Reading a nanobody interface one swap at a time

The target is a VRR-NUC domain-containing protein from a Caulobacteraceae bacterium, possibly a single domain of it: MGRAENIVTRSVEAGLSLVYGQRAVVVRVQAGSFSVGNRFIRGAEAGTADLIGVVDGIPVAIEVKTRTGRQTDTQREWAERWTDAGGLYVLARSATEALEAIAHAADRRRV

The starting binder is a 113-residue nanobody: QVQLVESGGGLVQPGRSLRLSCAASGYTFSLLAMAWYRQAPGKQRELVASITEFGSTKYADSVKGRFTISRDNGKNTVYLQMNSLKPEDTAVYYCNVRFSRYWGQGTQVTVSS

Computed backbone of the complex, before any changes:
Amino acid sequence: MGRAENIVTRSVEAGLSLVYGQRAVVVRVQAGSFSVGNRFIRGAEAGTADLIGVVDGIPVAIEVKTRTGRQTDTQREWAERWTDAGGLYVLARSATEALEAIAHAADRRRV
Amino acid sequence: QVQLVESGGGLVQPGRSLRLSCAASGYTFSLLAMAWYRQAPGKQRELVASITEFGSTKYADSVKGRFTISRDNGKNTVYLQMNSLKPEDTAVYYCNVRFSRYWGQGTQVTVSS
């Protein structure tokens, strides 16, 4: 995740915390693999969204991109699986986009 | 504790200008979008203008070309410059952190001859 995407991710986290408080439980996800000393550690599968959790009762996955960034094929495939399982997938280029998408989904599910 | 304090409202004649300010505190202002809403008597509160954390703006059709929203992250303040005011702009104007429950107390704008 690049520097610009990290800034957007922090904005989304701050917005979720401010708007939903305890009604949002969301964690940052590290996809791929990395090394800690001599140990190889496998993170989440490739294509996994940057933020995953529950917001206002809705299972939410948020993929963060810069203004010009695009989904990879693995991210698109992962997004389809998440959606097929009933979750909300959001491709967000700002905290505003993420919050707007979640608010719209929450309105549709209030029955 | 989030606080939003609007100022700059008043009584003005049609065609004149006003500038509203909203001072924000209690959260990281630069990370979140801000909005101005207004509510005229007997009407629902409506979005007037919004500005994202990156400075992108949107306006209600009724105010496009006359109103300008801006922000100063160094002063934790959002502004609404209102030019060419019309009687139809008469309302209480509220500052809001977008999509949140946090609202200011409002500032009255009255445009009348």
């Amino acid at each position: 995740m690049g520097r610009a995407e990290n800034i957007v991710t922090r904005s989304v986290e701050a917005g979720l915390s401010l708007v939903y408080g305890q009604r949002a439980v969301v964690v940052r996800v590290q996809a791929g693999s990395f090394s800690v000393g001599n140990r190889f550690i496998r993170g989440a599968e490739a294509g996994t969204a940057d933020l995953i959790g529950v917001v206002d009762g809705i299972p939410v996955a948020i993929e963060v991109k810069t203004r010009t960034g695009r989904q990879t094929d693995t991210q698109r495939e992962w997004a389809e699986r998440w959606t097929d399982a009933g979750g909300l997938y959001v491709l967000a280029r700002s905290a505003t986009e993420a919050l707007e998408a979640i608010a719209h989904a929450a309105d549709r599910r209030r029955v | 504790q989030v606080q939003l304090v609007e100022s700059g409202g008043g009584l003005v004649q049609p065609g004149r200008s006003l500038r509203l300010s909203c001072a924000a505190s209690g959260y990281t202002f630069s990370l979140l979008a801000m909005a101005w809403y207004r509510q005229a008597p007997g009407k629902q509160r409506e979005l007037v203008a919004s500005i994202t954390e990156f400075g992108s703006t949107k306006y209600a059709d009724s105010v496009k070309g006359r109103f300008t929203i801006s922000r100063d992250n160094g002063k934790n303040t959002v502004y609404l410059q209102m030019n060419s005011l019309k009687p139809e702009d008469t309302a209480v104007y509220y500052c809001n952190v977008r999509f949140s429950r946090y609202w200011g107390q409002g500032t009255q704008v009255t445009v009348s001859s």

The site is mostly helical. The target's S11, A14, L18 and V19 form one side, and its A95, T96, L99 and E100 form the other, next to loop residues R93 and S94. Numbering runs sequentially along each chain, with no antibody scheme. All structures and binding effects here are computed, and none is measured. Each step alters the reference, the best design so far, which is initially the starting binder.

In the binder's CDR2, E53 hydrogen bonds to the target's T96 and the backbone of A95. What does E53T do? It is predicted to weaken binding greatly, and no reliable pose emerges. Threonine is shorter and uncharged, so it probably cannot replace the bonds glutamate makes.

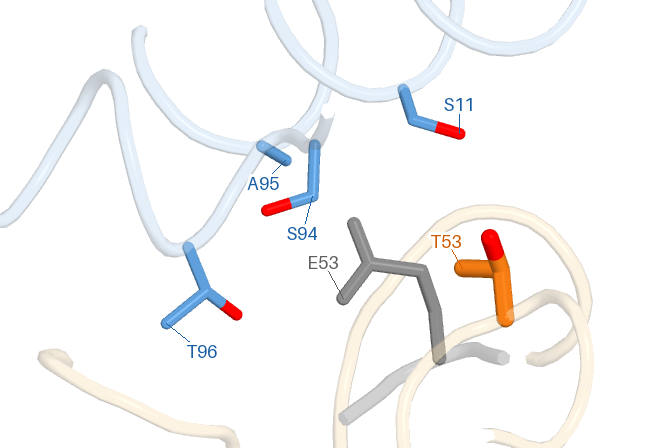
E53T near target S11, S94, A95 and T96, with the old side chain gray, the new one orange and target residues blue. These views use one predicted model apiece and draw its polar contacts as dashes; the discussion ignores those that don't recur across predictions.

The binder's L31, in CDR1, rests on target S11, while in CDR3, V97 rests on L18 and S100 grazes V19. How does L31M/V97F/S100A fare? It scores far below the reference, with no dependable placement. Phenylalanine may be too bulky at 97, but the three swaps cannot be judged separately.

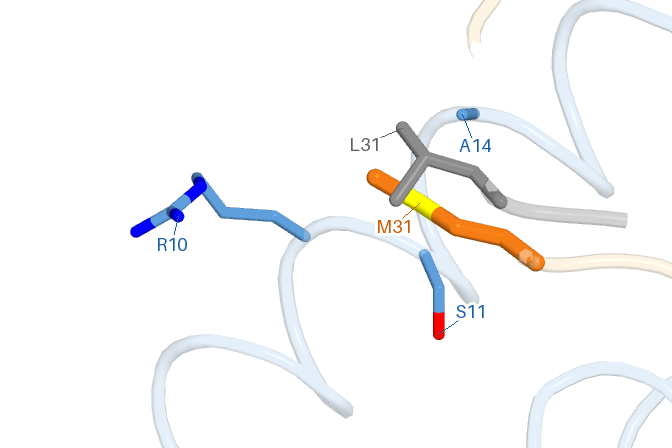
L31M beside target R10, S11 and A14.

Y27, in the binder's CDR1, only brushes target L18. What follows from Y27H? The design ranks lower, and its pose is uncertain. Histidine's smaller, more polar ring may be a poorer neighbor for leucine.

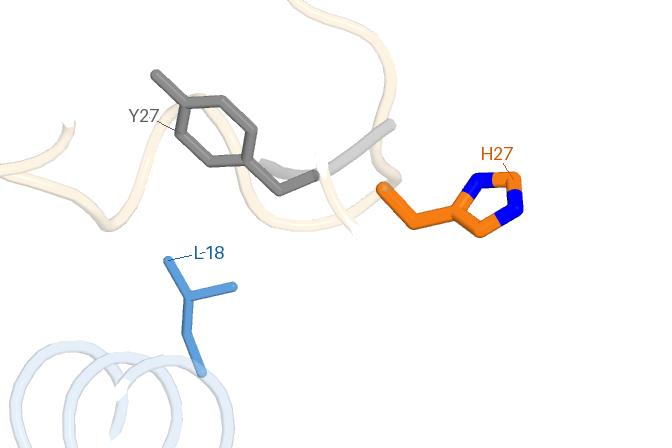
Y27H beside target L18.

The binder's T52, in CDR2, makes faint contact with target T96. Where does T52Q rank? It ranks higher and becomes the reference. Glutamine just skims S94 and T96, but binder L31 gains packing on R10 and A14 and a backbone hydrogen bond to S11. Meanwhile, binder E53 loses its bond to T96, and F54 its packing on S94. The benefit may come from this resettling of the loops.

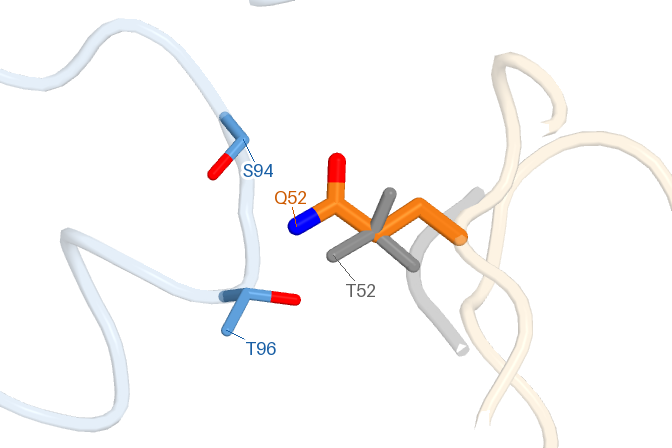
T52Q near target S94 and T96.

Binder L31 now engages target R10, S11 and A14, while S100 lightly touches L18 and V19. What comes of L31I/S100T? The pair is predicted to strengthen binding and is carried forward. The pose shifts: I31 packs on S11, and T100 on V19, plausibly through its added methyl group. Binder V2 and Y27 settle on L18, and the backbone of A33 bonds to T96, although L32 leaves A14 and L18, and E53 stops packing on S11. Neither swap can claim the gain alone.

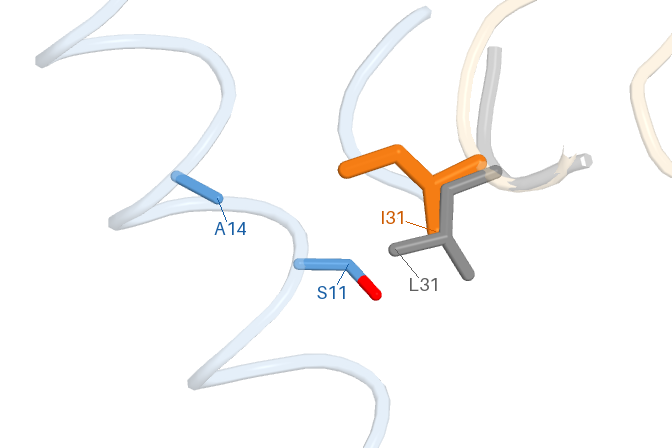
L31I near target S11 and A14, with the old binder laid onto the new pose.

A33, in the binder's CDR1, lies against target T96 as well as bonding to it through its backbone. How does A33T compare? It is far inferior by the score and yields no trustworthy pose. A branched side chain probably crowds the close approach that a backbone hydrogen bond requires.

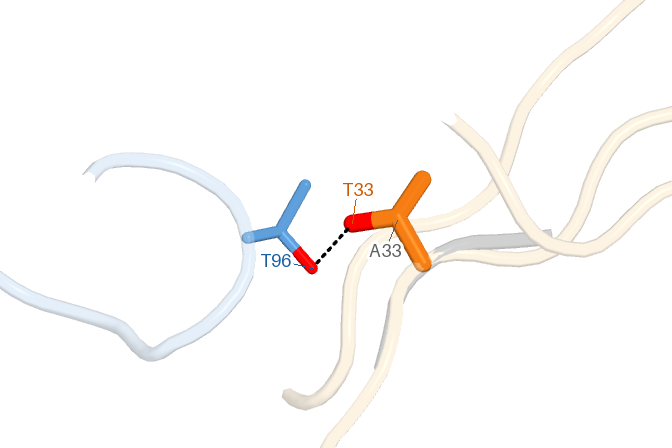
A33T beside target T96.

The binder's G26, also in CDR1, sits at the fringe of target L18. What happens with G26L? The design is predicted to bind much more weakly. The new leucine packs on L18, but binder Y27 loses that contact, and R101 and Y102 lose hydrogen bonds to the backbones of V19 and L18, respectively. The added side chain seems to displace more useful partners.

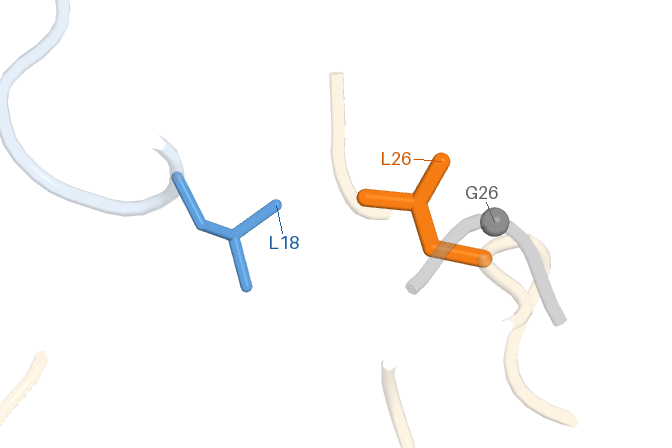
G26L beside target L18.

Y102, in the binder's CDR3, packs on target L18 and hydrogen bonds to its backbone. What is the effect of Y102T? It ranks far lower, and the binder cannot be placed with confidence. Threonine keeps a hydroxyl but likely lacks the reach and surface to cover the leucine.

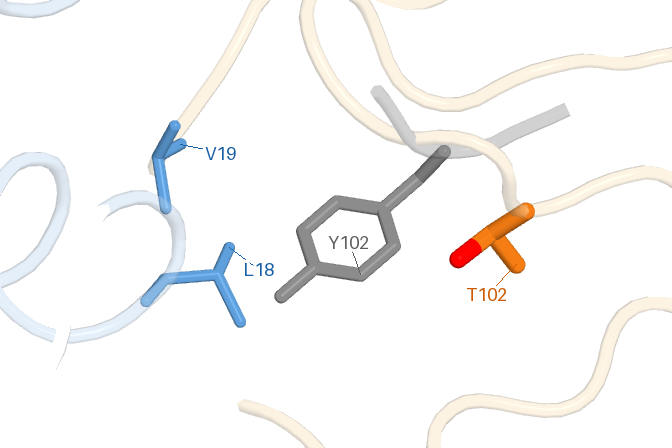
Y102T near target L18 and V19.

That same tyrosine offers L18 both a ring and a hydroxyl. What about Y102F, which keeps only the ring? It scores above the reference and replaces it. The hydrogen bond goes, and F102 packs on both L18 and V19. Together with the previous step, this suggests that nonpolar coverage matters more here than the bond.

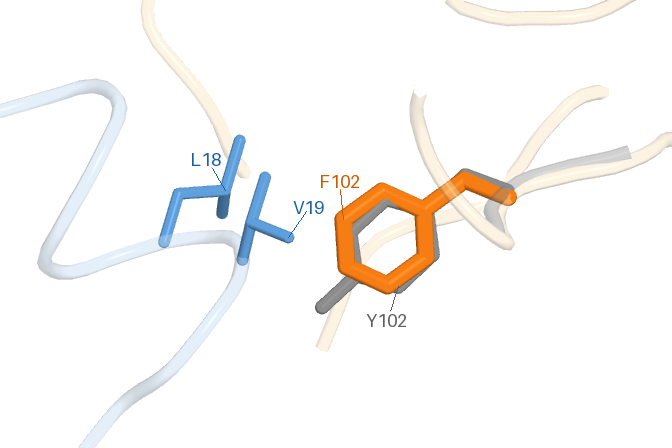
Y102F near target L18 and V19.

With binder F102 on target L18 and V19, and G26 still grazing L18, how does G26A/F102S do? It is predicted to weaken binding sharply. Neither new residue keeps a stable contact. Binder T28, I31 and L32 pick up L18, A14 and L99, respectively, but V2 leaves L18, I31 leaves S11, and E53 loses a bond to S94. Removing the ring is a likely cause, though replacing glycine may also hurt.

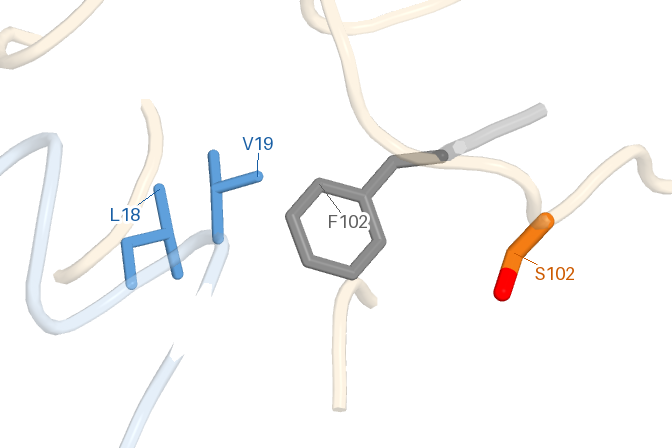
F102S near target L18 and V19.

In the reference, binder E53 bonds to target S94 and T96, F99 in CDR3 packs on T96, L99 and E100, and R101 bonds to the backbone of V19. Where does E53L/F99V/R101F land? It scores far below the reference, without a credible pose. Two hydrogen-bonding side chains and the ring at 99 disappear together, and any of those losses could be responsible.

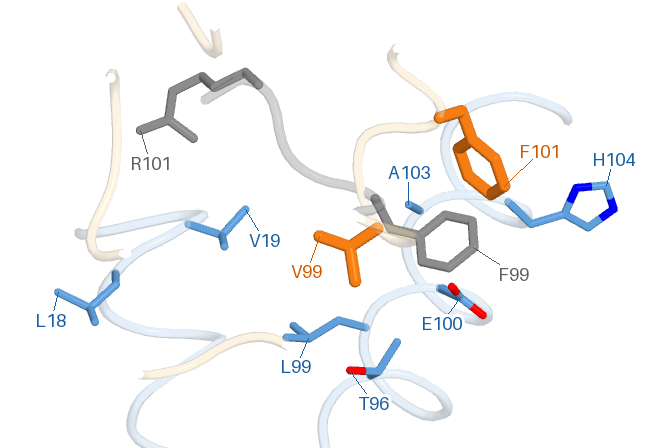
F99V and R101F near target L18, V19, T96, L99 and E100.

The binder's T28, in CDR1, and Q52 now have no lasting target contact, while F54, in CDR2, brushes target R93. What does T28D/Q52T/F54Y bring? It is superior by the score and becomes the reference, returning position 52 to threonine. D28 and T52 make no stable contact either, but Y54 hydrogen bonds to the backbone of R93, presumably through its hydroxyl. That bond is a plausible explanation, though F54Y is never tested alone.

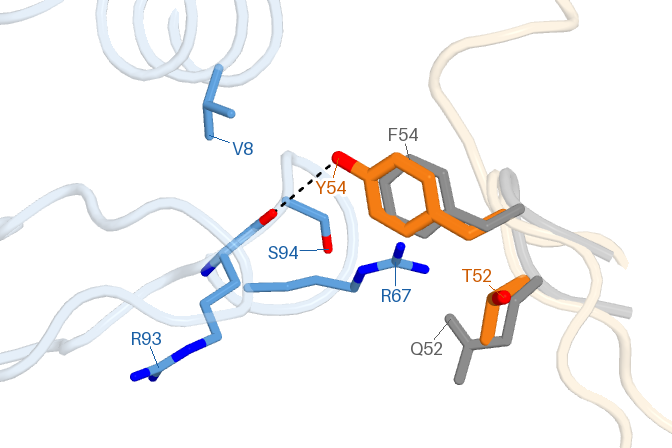
F54Y and Q52T near target V8, R67, R93 and S94.

Binder Y27 rests against target L18. How does Y27V turn out? It ranks much lower. Valine still packs on L18, and binder I31 gains A14, but F102 loses its contact with L18. The tyrosine may help arrange the neighboring side chains around that leucine.

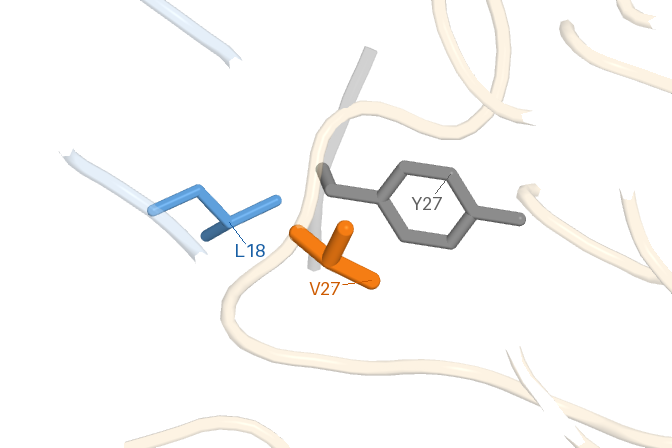
Y27V beside target L18.

The binder's F99 spans target T96, L99 and E100. What does F99Y do to the ranking? The design scores about level with the reference, which stays in place. Tyrosine keeps the packing and adds a hydrogen bond to E100. Such a bond may only repay the cost of taking water away from both groups.

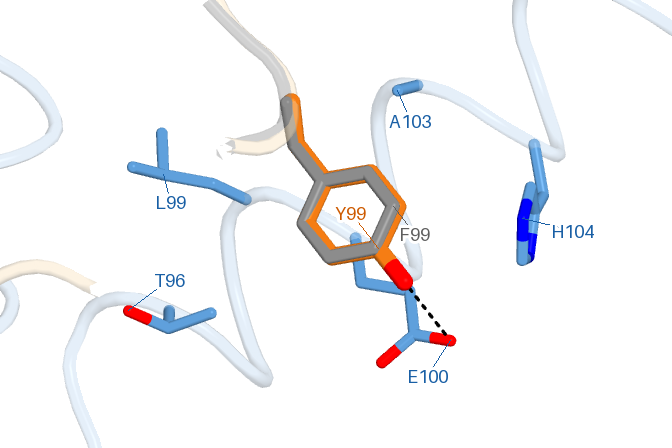
F99Y near target T96, L99, E100, A103 and H104.

Binder I31 packs on target S11. What happens when I31L restores the starting residue? The design is predicted to bind far more weakly, even though leucine touches A14 and A95 as well as S11. The contacts do not explain this. Isoleucine, which branches nearer the backbone, may better support the loop's shape in this pose.

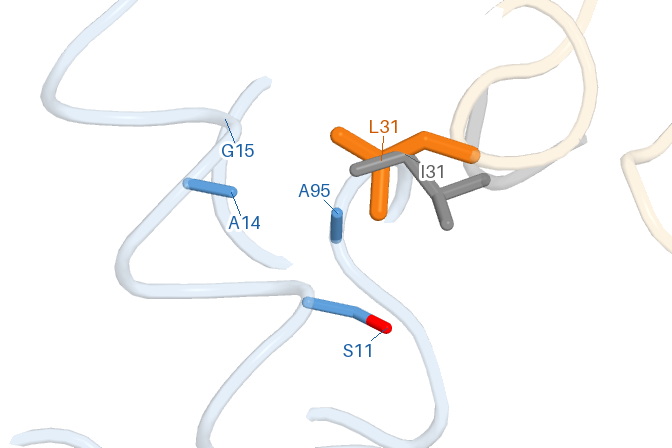
I31L near target S11, A14, G15 and A95.

Binder Y27 lies on target L18, and T100 on V19. How does Y27F/T100R compare? It is much inferior by the score. F27 keeps L18, R100 packs on L18 and V19, and binder V97 and F99 gain L18 and A103, respectively. Across the site, however, E53 and Y54 lose their bonds to the backbones of T96 and R93, and F99 leaves T96. The long arginine may tilt the binder, though the missing hydroxyl at 27 could also matter.

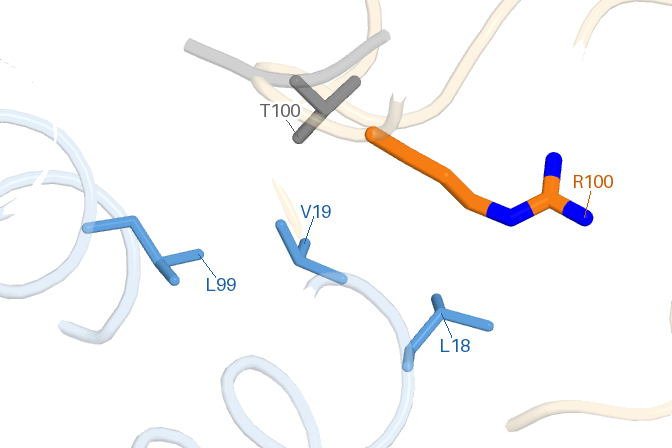
T100R near target L18, V19 and L99.

The binder's Y27 covers target L18, Y54 bonds to R93, and F99 covers T96, L99 and E100. What results from Y27Q/Y54W/F99V? The design scores far below the reference, and its placement is unreliable. It loses two packing rings and the hydroxyl at 54, so no single swap can be blamed.

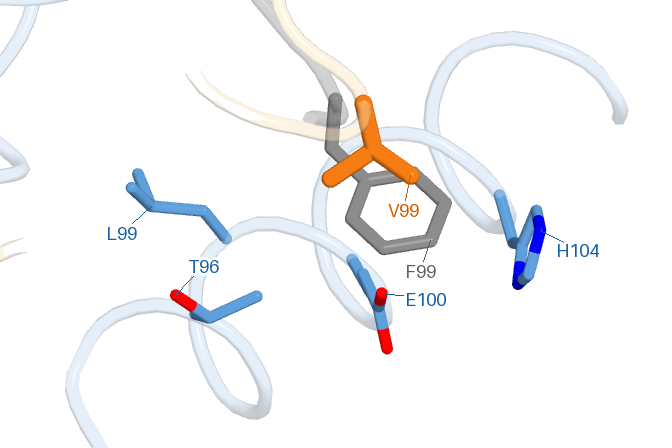
F99V near target T96, L99, E100 and H104.

The best design overall is the one reached with T28D/Q52T/F54Y. It differs from the start by T28D/L31I/F54Y/S100T/Y102F, ranks far higher, and has a confidently predicted interface.

Its sequence is: QVQLVESGGGLVQPGRSLRLSCAASGYDFSILAMAWYRQAPGKQRELVASITEYGSTKYADSVKGRFTISRDNGKNTVYLQMNSLKPEDTAVYYCNVRFTRFWGQGTQVTVSS

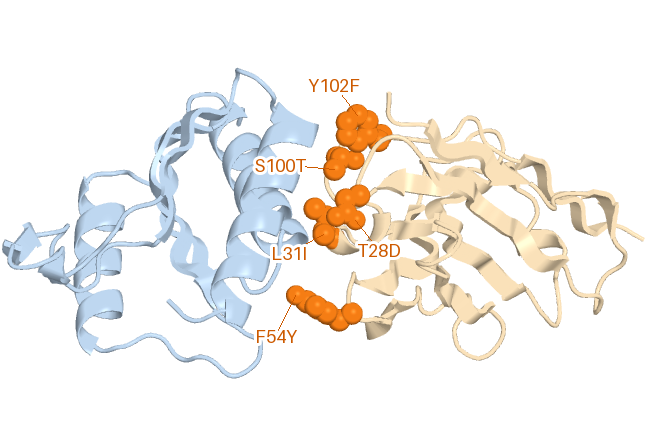
The whole final complex, with the target pale blue, the binder pale orange and side chains that differ from the start as orange spheres.

The predictions favor a binder that surrounds the target's L18 and V19 with nonpolar surface: phenylalanine at 102, tyrosine at 27, threonine at 100 and the framework's V2. Binder R101 adds a bond to the backbone of V19, though it sits near the like charge of target R23. Over the target's T96, L99 and E100, phenylalanine or tyrosine at 99 serves about equally well. In CDR1, isoleucine at 31 suits S11, L32 rests on A95, and a small alanine at 33 lets the backbone bond to T96. The polar edge appears to want glutamate at 53 for S94 and T96, and tyrosine at 54 for the backbone of R93.

The same predictions argue against added bulk at binder positions 26 and 33, a short side chain at 53, and loss of the tyrosine at 27 or the ring at 102. Valine at 99 and arginine at 100 are suspect, but appear only alongside other swaps. An extra contact is a poor guide on its own, especially when it costs the packing and hydrogen bonds already in place.